# Fitting a minibinder to a helical patch on a glycoside hydrolase

An isoleucine, its branched hydrophobic side chain sitting just before a proline, marks this site on a glycoside hydrolase family 125 protein from an unclassified Tardiphaga. The sequence used may be a single domain of that protein, and the binder is a helical minibinder of 91 residues.

Target: MTIAPMEVTLAGNVVSLEMTSKSMMRVSEYFGGLIPANSALLSVDLQAMRKILASGLNKPLSDDDGLEAAIYETGVIDVQKYLIDYLDKLVTGGRGSPKPAVK

Starting design: SVADLTPAEKEINAYVVENMRRVVHMFIGLIKDEVERLEKSGKDPKKLRLEKEIYKRLKELEKLIDEGEKTFKELMKPMNKIDGLSIEANQ

The two are predicted to dock like this:
């Protein structure tokens, strides 16, 4: 069963982050597991955000991939927010976890 | 300590700690299922031992989060230990 990609904004463009076991495995390989991936993302680690985006976009990670600049242009906190949702949905098979209530 | 934060710092801290709570809660469930699977199979005792330790430490971290006394920075210390165990378990 194929789960629809997650559509997000990156540098003013709508892009699709793959919702597949392969993209989850790419994330896991970059971080040594999904727990450390989430931990790095919670810390607003720019390199972690690059790795997760590259995995979702199925792009090679390289010094000239333009992802760091694209994250800056989009807004670091805005990118962090949707990547938290992305990892949550990847780990739960597309369902996601309930979001915390914020007032 | 949360008590030492300014009101603005408390607001930011509460947001990031609540994101940590969501992540911790999710992995408690997933790790519990993985521990049960590994116990039934009996094939990988090293991984089972590590996953049990991860589960124990996730539960302890959840309790620390619930107590509400520690900042995100302070909570990252036990989280980093859990990260290291997870990396070892996936080798």
């Amino acid at each position: 069963m194929t789960i629809a990609p997650m559509e997000v904004t990156l540098a003013g463009n709508v892009v699709s982050l793959e919702m597949t076991s392969k993209s989850m495995m790419r994330v896991s390989e970059y971080f040594g597991g999904l727990i450390p991936a989430n931990s790095a993302l919670l810390s607003v680690d720019l390199q972690a955000m690059r790795k997760i985006l590259a995995s979702g976009l199925n792009k090679p990670l390289s010094d000239d991939d333009g992802l760091e600049a694209a994250i800056y242009e989009t807004g670091v906190i805005d990118v962090q927010k949707y990547l938290i949702d992305y990892l949550d949905k990847l780990v739960t098979g597309g369902r996601g976890s309930p979001k915390p209530a914020v007032k | 300590s949360v008590a030492d934060l300014t009101p603005a710092e408390k607001e930011i801290n509460a947001y990031v700690v609540e994101n940590m709570r969501r992540v911790v809660h999710m992995f408690i469930g997933l790790i519990k299922d993985e521990v049960e699977r590994l116990e039934k199979s009996g094939k990988d005792p090293k991984k089972l031992r590590l996953e049990k330790e991860i589960y124990k430490r996730l539960k302890e971290l959840e309790k620390l989060i619930d107590e509400g006394e520690k900042t995100f920075k302070e909570l990252m210390k036990p989280m980093n230990k859990i990260d290291g165990l997870s990396i070892e378990a996936n080798q």

All structures and effects on binding here are computed, from a prediction model's assessment of the interface, and none is measured. Each step mutates the parent, meaning the best design so far.

## 1. Binder position 83

Problem: What does glutamate in place of Asp83, on helix 3, do?

Solution: Predicted binding is greatly reduced. Asp83 rests against target Pro36 and hydrogen-bonds to target Ser39, whereas the variant cannot be placed reliably. Glutamate keeps the charge but adds a methylene, which probably carries the carboxylate past its partner.

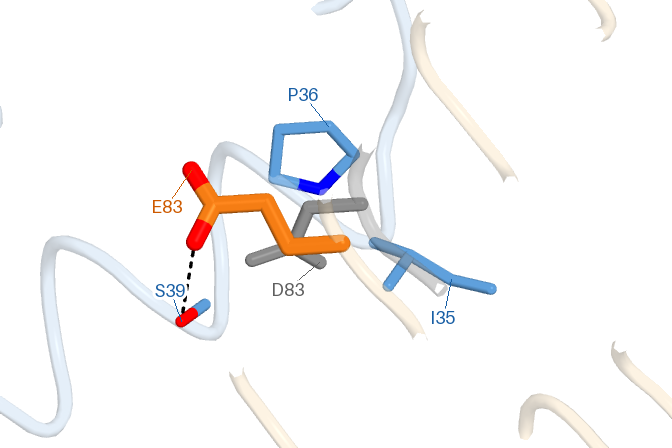
Glutamate in place of Asp83 beside target Ile35, Pro36 and Ser39, with the old side chain gray, the new one orange and target residues blue. Here and below, any dashes link polar atoms that lie close in one sampled model; the discussion ignores those that don't recur across predictions.

## 2. Binder position 82

Problem: How does methionine in place of Ile82, on helix 3, fare?

Solution: The variant is a poorer predicted binder. Either side chain only grazes target Ile35, but binder Ile31 loses its contact with that residue, and binder Ile87 leaves target Pro36. Branched isoleucine may brace these neighbors better than flexible methionine does.

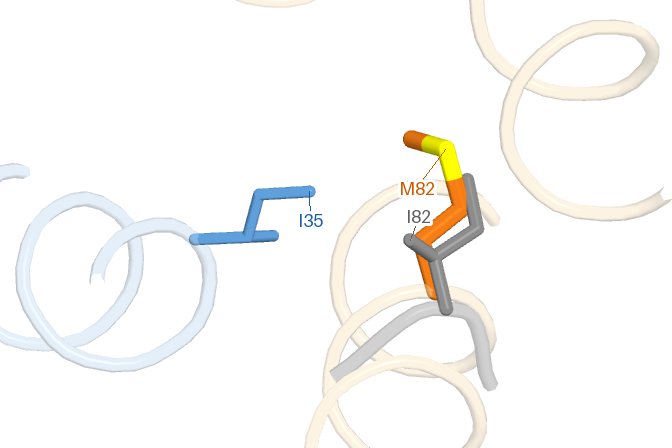
Methionine in place of Ile82, with target Ile35.

## 3. Binder positions 31 and 86

Problem: What follows from valine in place of Ile31, on helix 1, plus methionine in place of Ser86, on helix 3?

Solution: The modelled interface deteriorates sharply. Both original residues touch target Ile35, and the variant has no dependable binding position. Valine may leave a gap or methionine may crowd the site, but their effects cannot be separated.

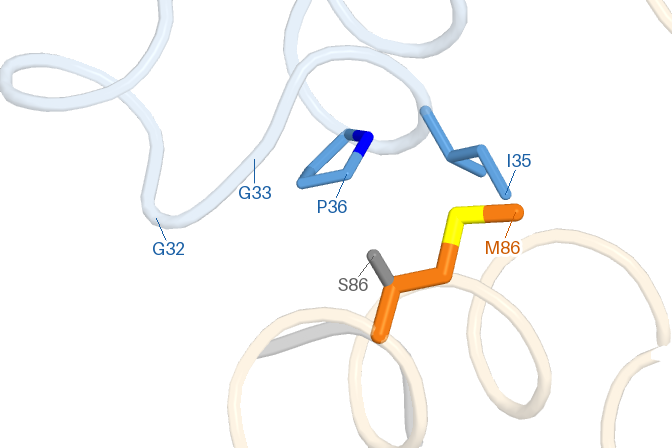
Methionine in place of Ser86, laid onto the parent's pose, with target Gly32, Gly33, Ile35 and Pro36.

## 4. Binder position 72

Problem: What is the effect of leucine in place of Phe72, on helix 3?

Solution: Predicted affinity decreases. The ring covers target Leu42 and Ser43, while leucine just brushes Leu42, and binder Val23 loses that residue too. A new salt bridge from binder Arg22 to target Asp88 and closer packing of binder Ile82 on target Ile35 do not compensate. The ring's reach seems to matter.

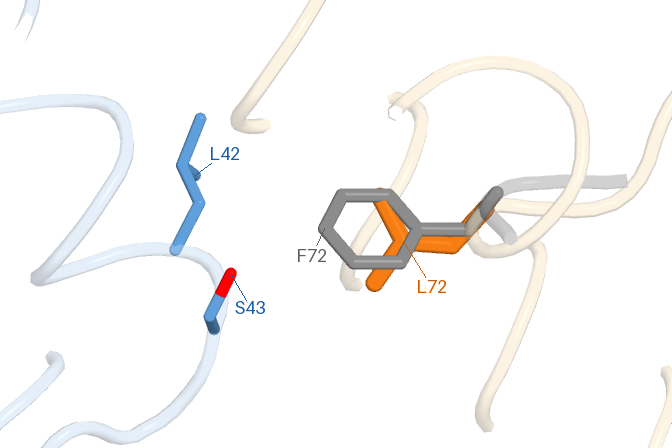
Leucine in place of Phe72, with target Leu42 and Ser43.

## 5. Binder positions 26 and 34

Problem: On helix 1, what comes of lysine in place of Met26 and isoleucine in place of Glu34?

Solution: This is a far poorer predicted binder, with no trustworthy docked structure. Met26 lies against target Asp88 and Val91, while Glu34 has no stable partner on the target. Lysine could in principle pair with the aspartate, but it also brings charge near the greasy valine. Neither mutation is tested alone, so the cause stays open.

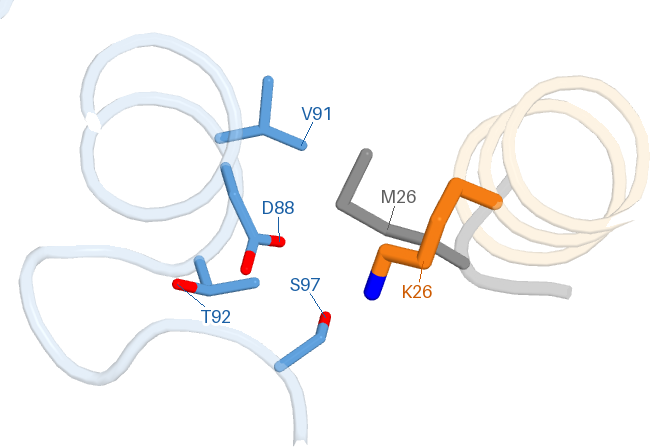
Lysine in place of Met26, laid onto the parent's pose, with target Asp88, Val91, Thr92 and Ser97.

## 6. Binder positions 72 and 83

Problem: How does leucine in place of Phe72 combine with glutamate in place of Asp83?

Solution: Predicted binding falls steeply. No reliable complex emerges to replace the parent's contacts with target Pro36, Ser39, Leu42 and Ser43. Each mutation is unfavorable alone, and step 1 shows that glutamate suffices for a loss this large.

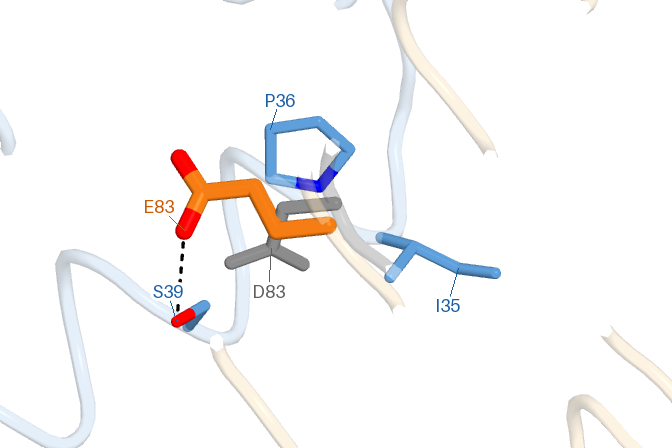
Glutamate in place of Asp83, with target Ile35, Pro36 and Ser39.

## 7. Binder positions 72 and 83 again

Problem: What about methionine in place of Phe72, with glutamate in place of Asp83?

Solution: Again the modelled interface deteriorates severely, and the binder's placement is uncertain. Glutamate, presumably disturbing the hydrogen bond to target Ser39, could explain all of this, so little is learned about methionine against target Leu42.

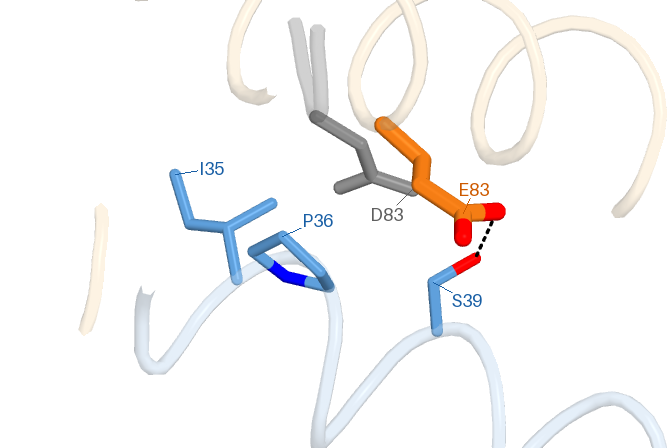
Glutamate in place of Asp83 in this double variant, with target Ile35, Pro36 and Ser39.

## 8. Binder position 27

Problem: What does valine in place of Phe27, on helix 1, change?

Solution: Predicted binding is reduced. Phenylalanine spans target Leu34, Ile35 and Asn38, but valine reaches only Ile35. It is probably too short to fill this largely hydrophobic space.

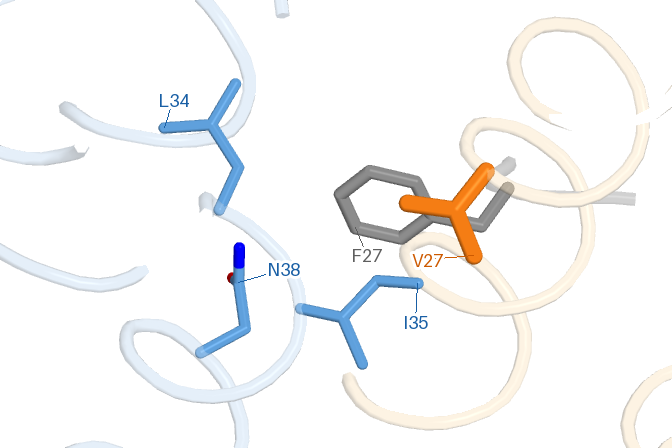
Valine in place of Phe27, with target Leu34, Ile35 and Asn38.

## 9. Binder position 62

Problem: How does phenylalanine in place of Glu62, on helix 2, perform?

Solution: Predicted affinity increases, and this variant becomes the parent. Neither residue holds a lasting contact with the target, so contacts do not explain the gain. An effect on the binder's own packing is possible.

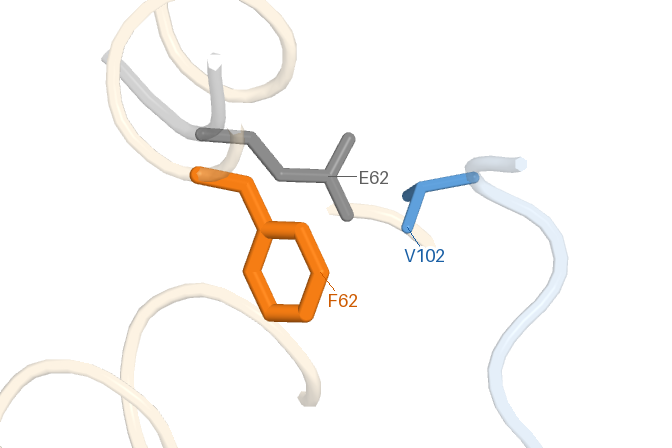
Phenylalanine in place of Glu62, with target Val102.

## 10. Binder positions 20 and 70

Problem: What results from leucine in place of Met20, on helix 1, and serine in place of Lys70, in a loop?

Solution: The modelled interface improves, and both mutations are carried forward. Leucine keeps methionine's contact with target Leu42, while position 70 stays clear of the target. The gain comes even though binder Tyr15 leaves target Lys81 and binder Asn19 leaves target Ile84. Less flexible leucine may suit the hydrophobic patch, but neither mutation can be credited individually.

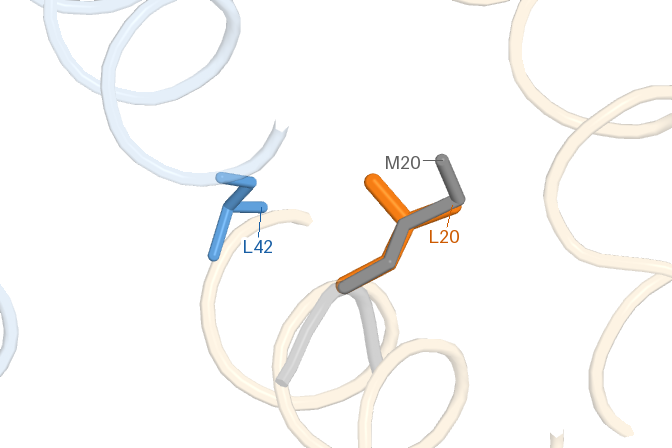
Leucine in place of Met20, with target Leu42.

## 11. Binder position 25

Problem: What happens with phenylalanine in place of His25, on helix 1?

Solution: Predicted binding is essentially unchanged, so the parent stays. Histidine hydrogen-bonds to the backbone of target Pro98 and lies along Lys99 and Pro100. Phenylalanine gives up that bond and rests on the prolines, while binder Arg21 and Met26 pick up target Pro100 and Ser97, respectively. The new packing appears to offset what is lost.

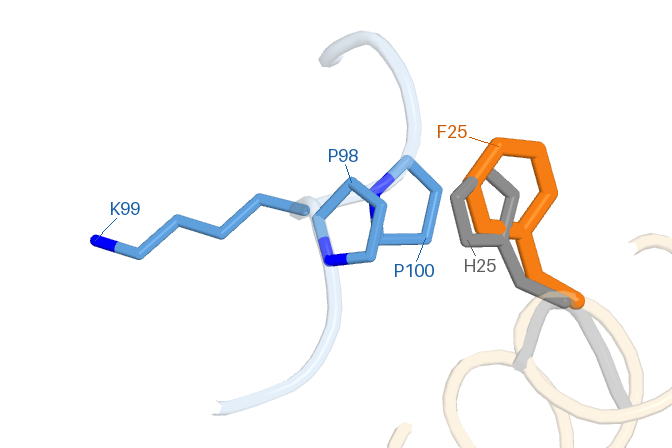
Phenylalanine in place of His25, with target Pro98, Lys99 and Pro100.

## 12. Binder position 16

Problem: How does glutamine in place of Val16, on helix 1, compare?

Solution: It is a better predicted binder and becomes the parent. Neither side chain steadily engages the target, but binder Tyr15 regains target Lys81, and binder Met76 takes over from Met79 against target Ser39. The benefit is probably indirect, perhaps because glutamine suits a helix better than valine does.

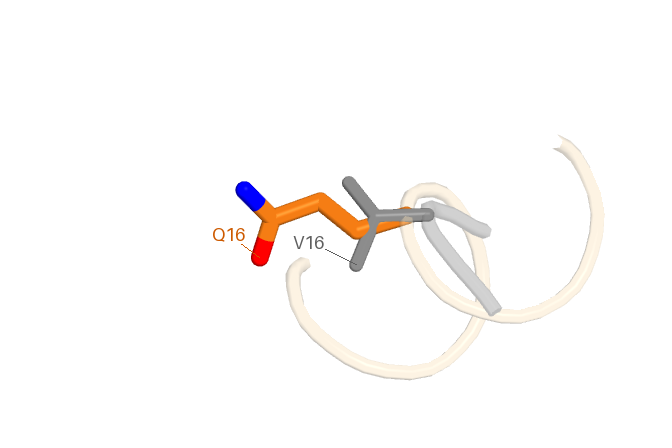
Glutamine in place of Val16, with no target residue near enough to be drawn.

## 13. Binder position 30

Problem: What does isoleucine in place of Leu30, on helix 1, do?

Solution: Predicted affinity holds about level, and leucine is retained. Both isomers meet target Val91, suggesting that this hydrophobic contact tolerates either branching pattern.

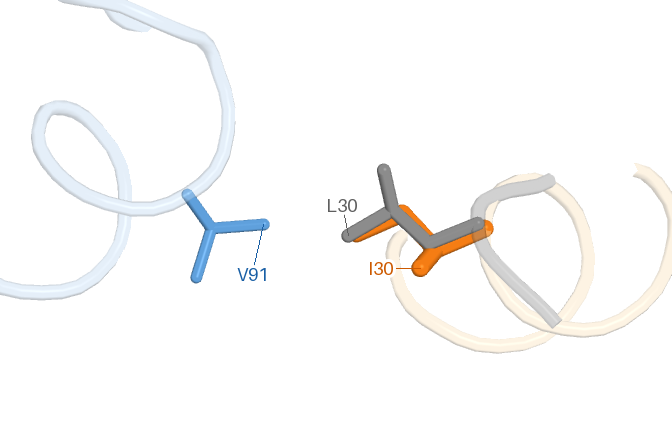
Isoleucine in place of Leu30, with target Val91.

## 14. Binder position 27

Problem: How does leucine in place of Phe27 fare?

Solution: Predicted binding is about the same, and the parent is kept. Leucine touches target Ile35 but not Leu34 or Asn38. Binder Asn19 also loses target Leu42, and binder Ile87 loses target Gly32. Valine kept the same Ile35 contact in an earlier parent yet fared poorly, so hydrophobic bulk may matter more here than the ring's wider contacts.

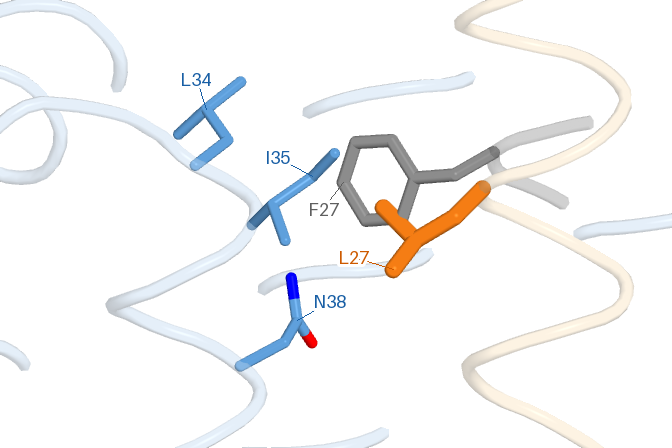
Leucine in place of Phe27, with target Leu34, Ile35 and Asn38.

## 15. Binder positions 27 and 30

Problem: What follows from tyrosine in place of Phe27 with methionine in place of Leu30?

Solution: Predicted affinity decreases sharply. Tyrosine keeps the ring's packing and adds hydrogen bonds to target Asn38 and the backbone of target Leu34. Methionine still meets target Val91, though binder Ile82 loses target Ile35. These contacts hardly explain so large a drop. Burying a hydroxyl may be costly, but either mutation could be responsible.

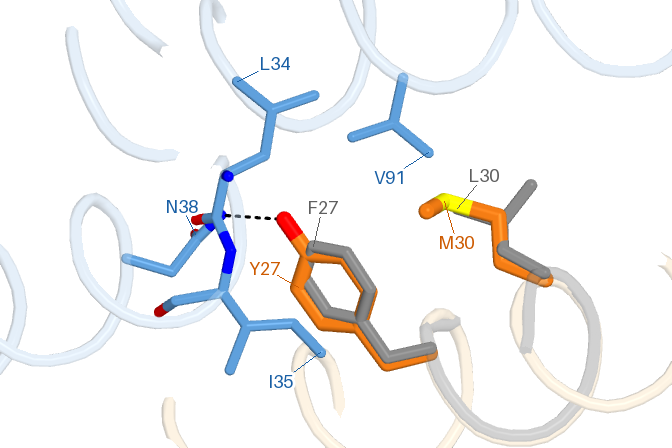
Tyrosine in place of Phe27 and methionine in place of Leu30, with target Leu34, Ile35, Asn38 and Val91.

## 16. Binder position 87

Problem: What is the effect of methionine in place of Ile87, on helix 3?

Solution: The modelled interface neither improves nor deteriorates appreciably, so isoleucine stays. Both residues cover target Gly32 and Pro36, a surface that seems to accept branched or straight hydrophobic chains.

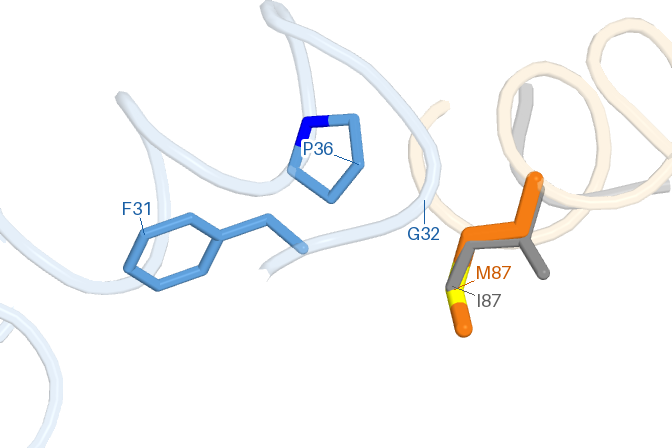
Methionine in place of Ile87, with target Phe31, Gly32 and Pro36.

## 17. Binder positions 23 and 86

Problem: What comes of isoleucine in place of Val23, on helix 1, and tryptophan in place of Ser86?

Solution: The variant is a much poorer predicted binder. Isoleucine preserves contact with target Asn38 and Leu42, and tryptophan spreads beyond target Ile35 onto Gly33 and Pro36. However, binder Ile82 leaves target Ile35, and binder Asn90 loses its hydrogen bond to the backbone of target Gly32. The bulky ring may lever helix 3 away, though its effect is not isolated.

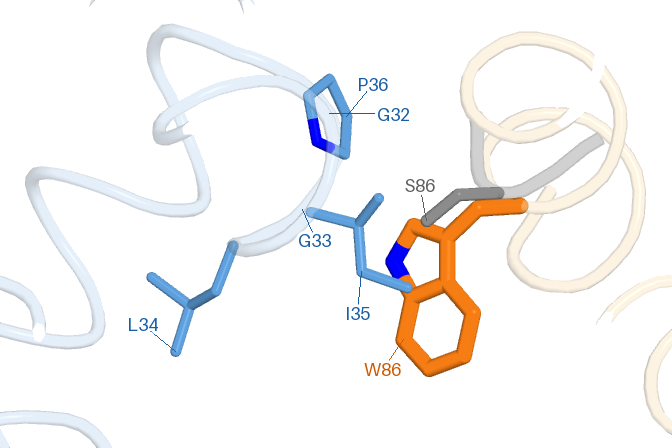
Tryptophan in place of Ser86, with target Gly32, Gly33, Leu34, Ile35 and Pro36.

## 18. Binder position 19

Problem: How does isoleucine in place of Asn19, on helix 1, perform?

Solution: Predicted binding is heavily reduced. Both residues touch target Leu42 and Ile84, which look like good partners for isoleucine. Yet binder Tyr15, Val23 and Met26 lose target Lys81, Leu42 and Asp88, respectively. Branching close to the backbone may shift how helix 1 sits.

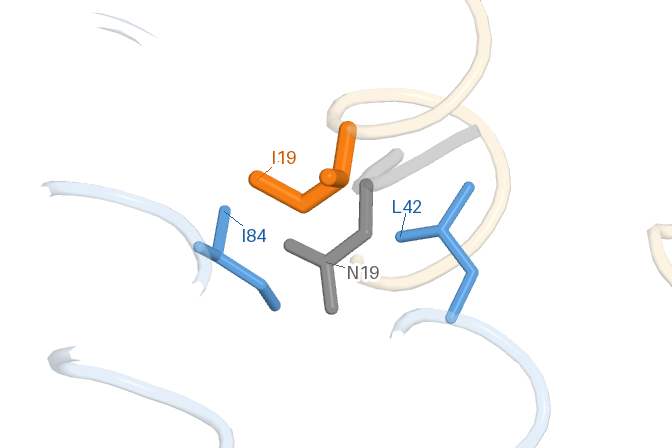
Isoleucine in place of Asn19, with target Leu42 and Ile84.

## The resulting design

The best design comes from step 12 and carries glutamine in place of Val16, leucine in place of Met20, phenylalanine in place of Glu62 and serine in place of Lys70. It is a far better predicted binder than the starting design, with a confidently modelled interface.

Final design: SVADLTPAEKEINAYQVENLRRVVHMFIGLIKDEVERLEKSGKDPKKLRLEKEIYKRLKELFKLIDEGESTFKELMKPMNKIDGLSIEANQ

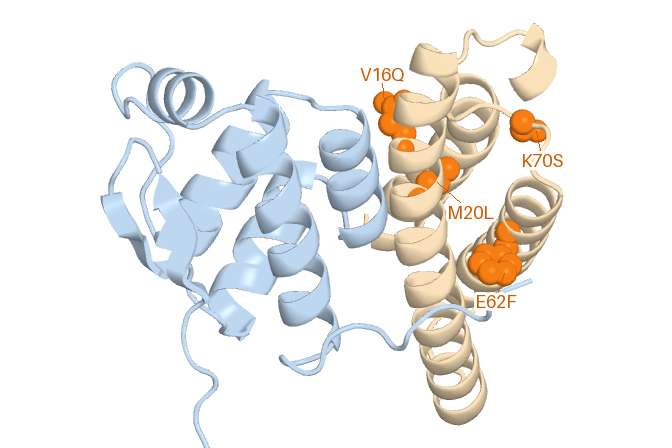
The whole final complex, with the target pale blue, the binder pale orange and side chains that differ from the start as orange spheres.

## What this target wants

The predictions favor hydrophobic cover from helices 1 and 3. Around target Ile35 and Pro36, that means phenylalanine or leucine at binder position 27, isoleucine at 31 and 82, and isoleucine or methionine at 87. Target Leu42 is met by binder Leu20, Val23 and the ring of Phe72, and target Val91 by binder Met26 and leucine or isoleucine at 30.

They also favor short polar residues on the binder: Asp83 bonding to target Ser39, Asn19 beside target Leu42 and Ile84, and Ser86 beside target Ile35. Binder Asn90 adds a bond to the backbone of target Gly32. Positions without direct contact deserve attention too, as binder Phe62 and Gln16 each improve predicted binding.

The computed results argue against glutamate at binder position 83, isoleucine at 19, methionine at 82, valine at 27 and leucine at 72. Bulk at 86, lysine at 26 and tyrosine at 27 are suspect, although each appears only alongside another mutation. Extra contacts or hydrogen bonds do not by themselves make a better predicted binder.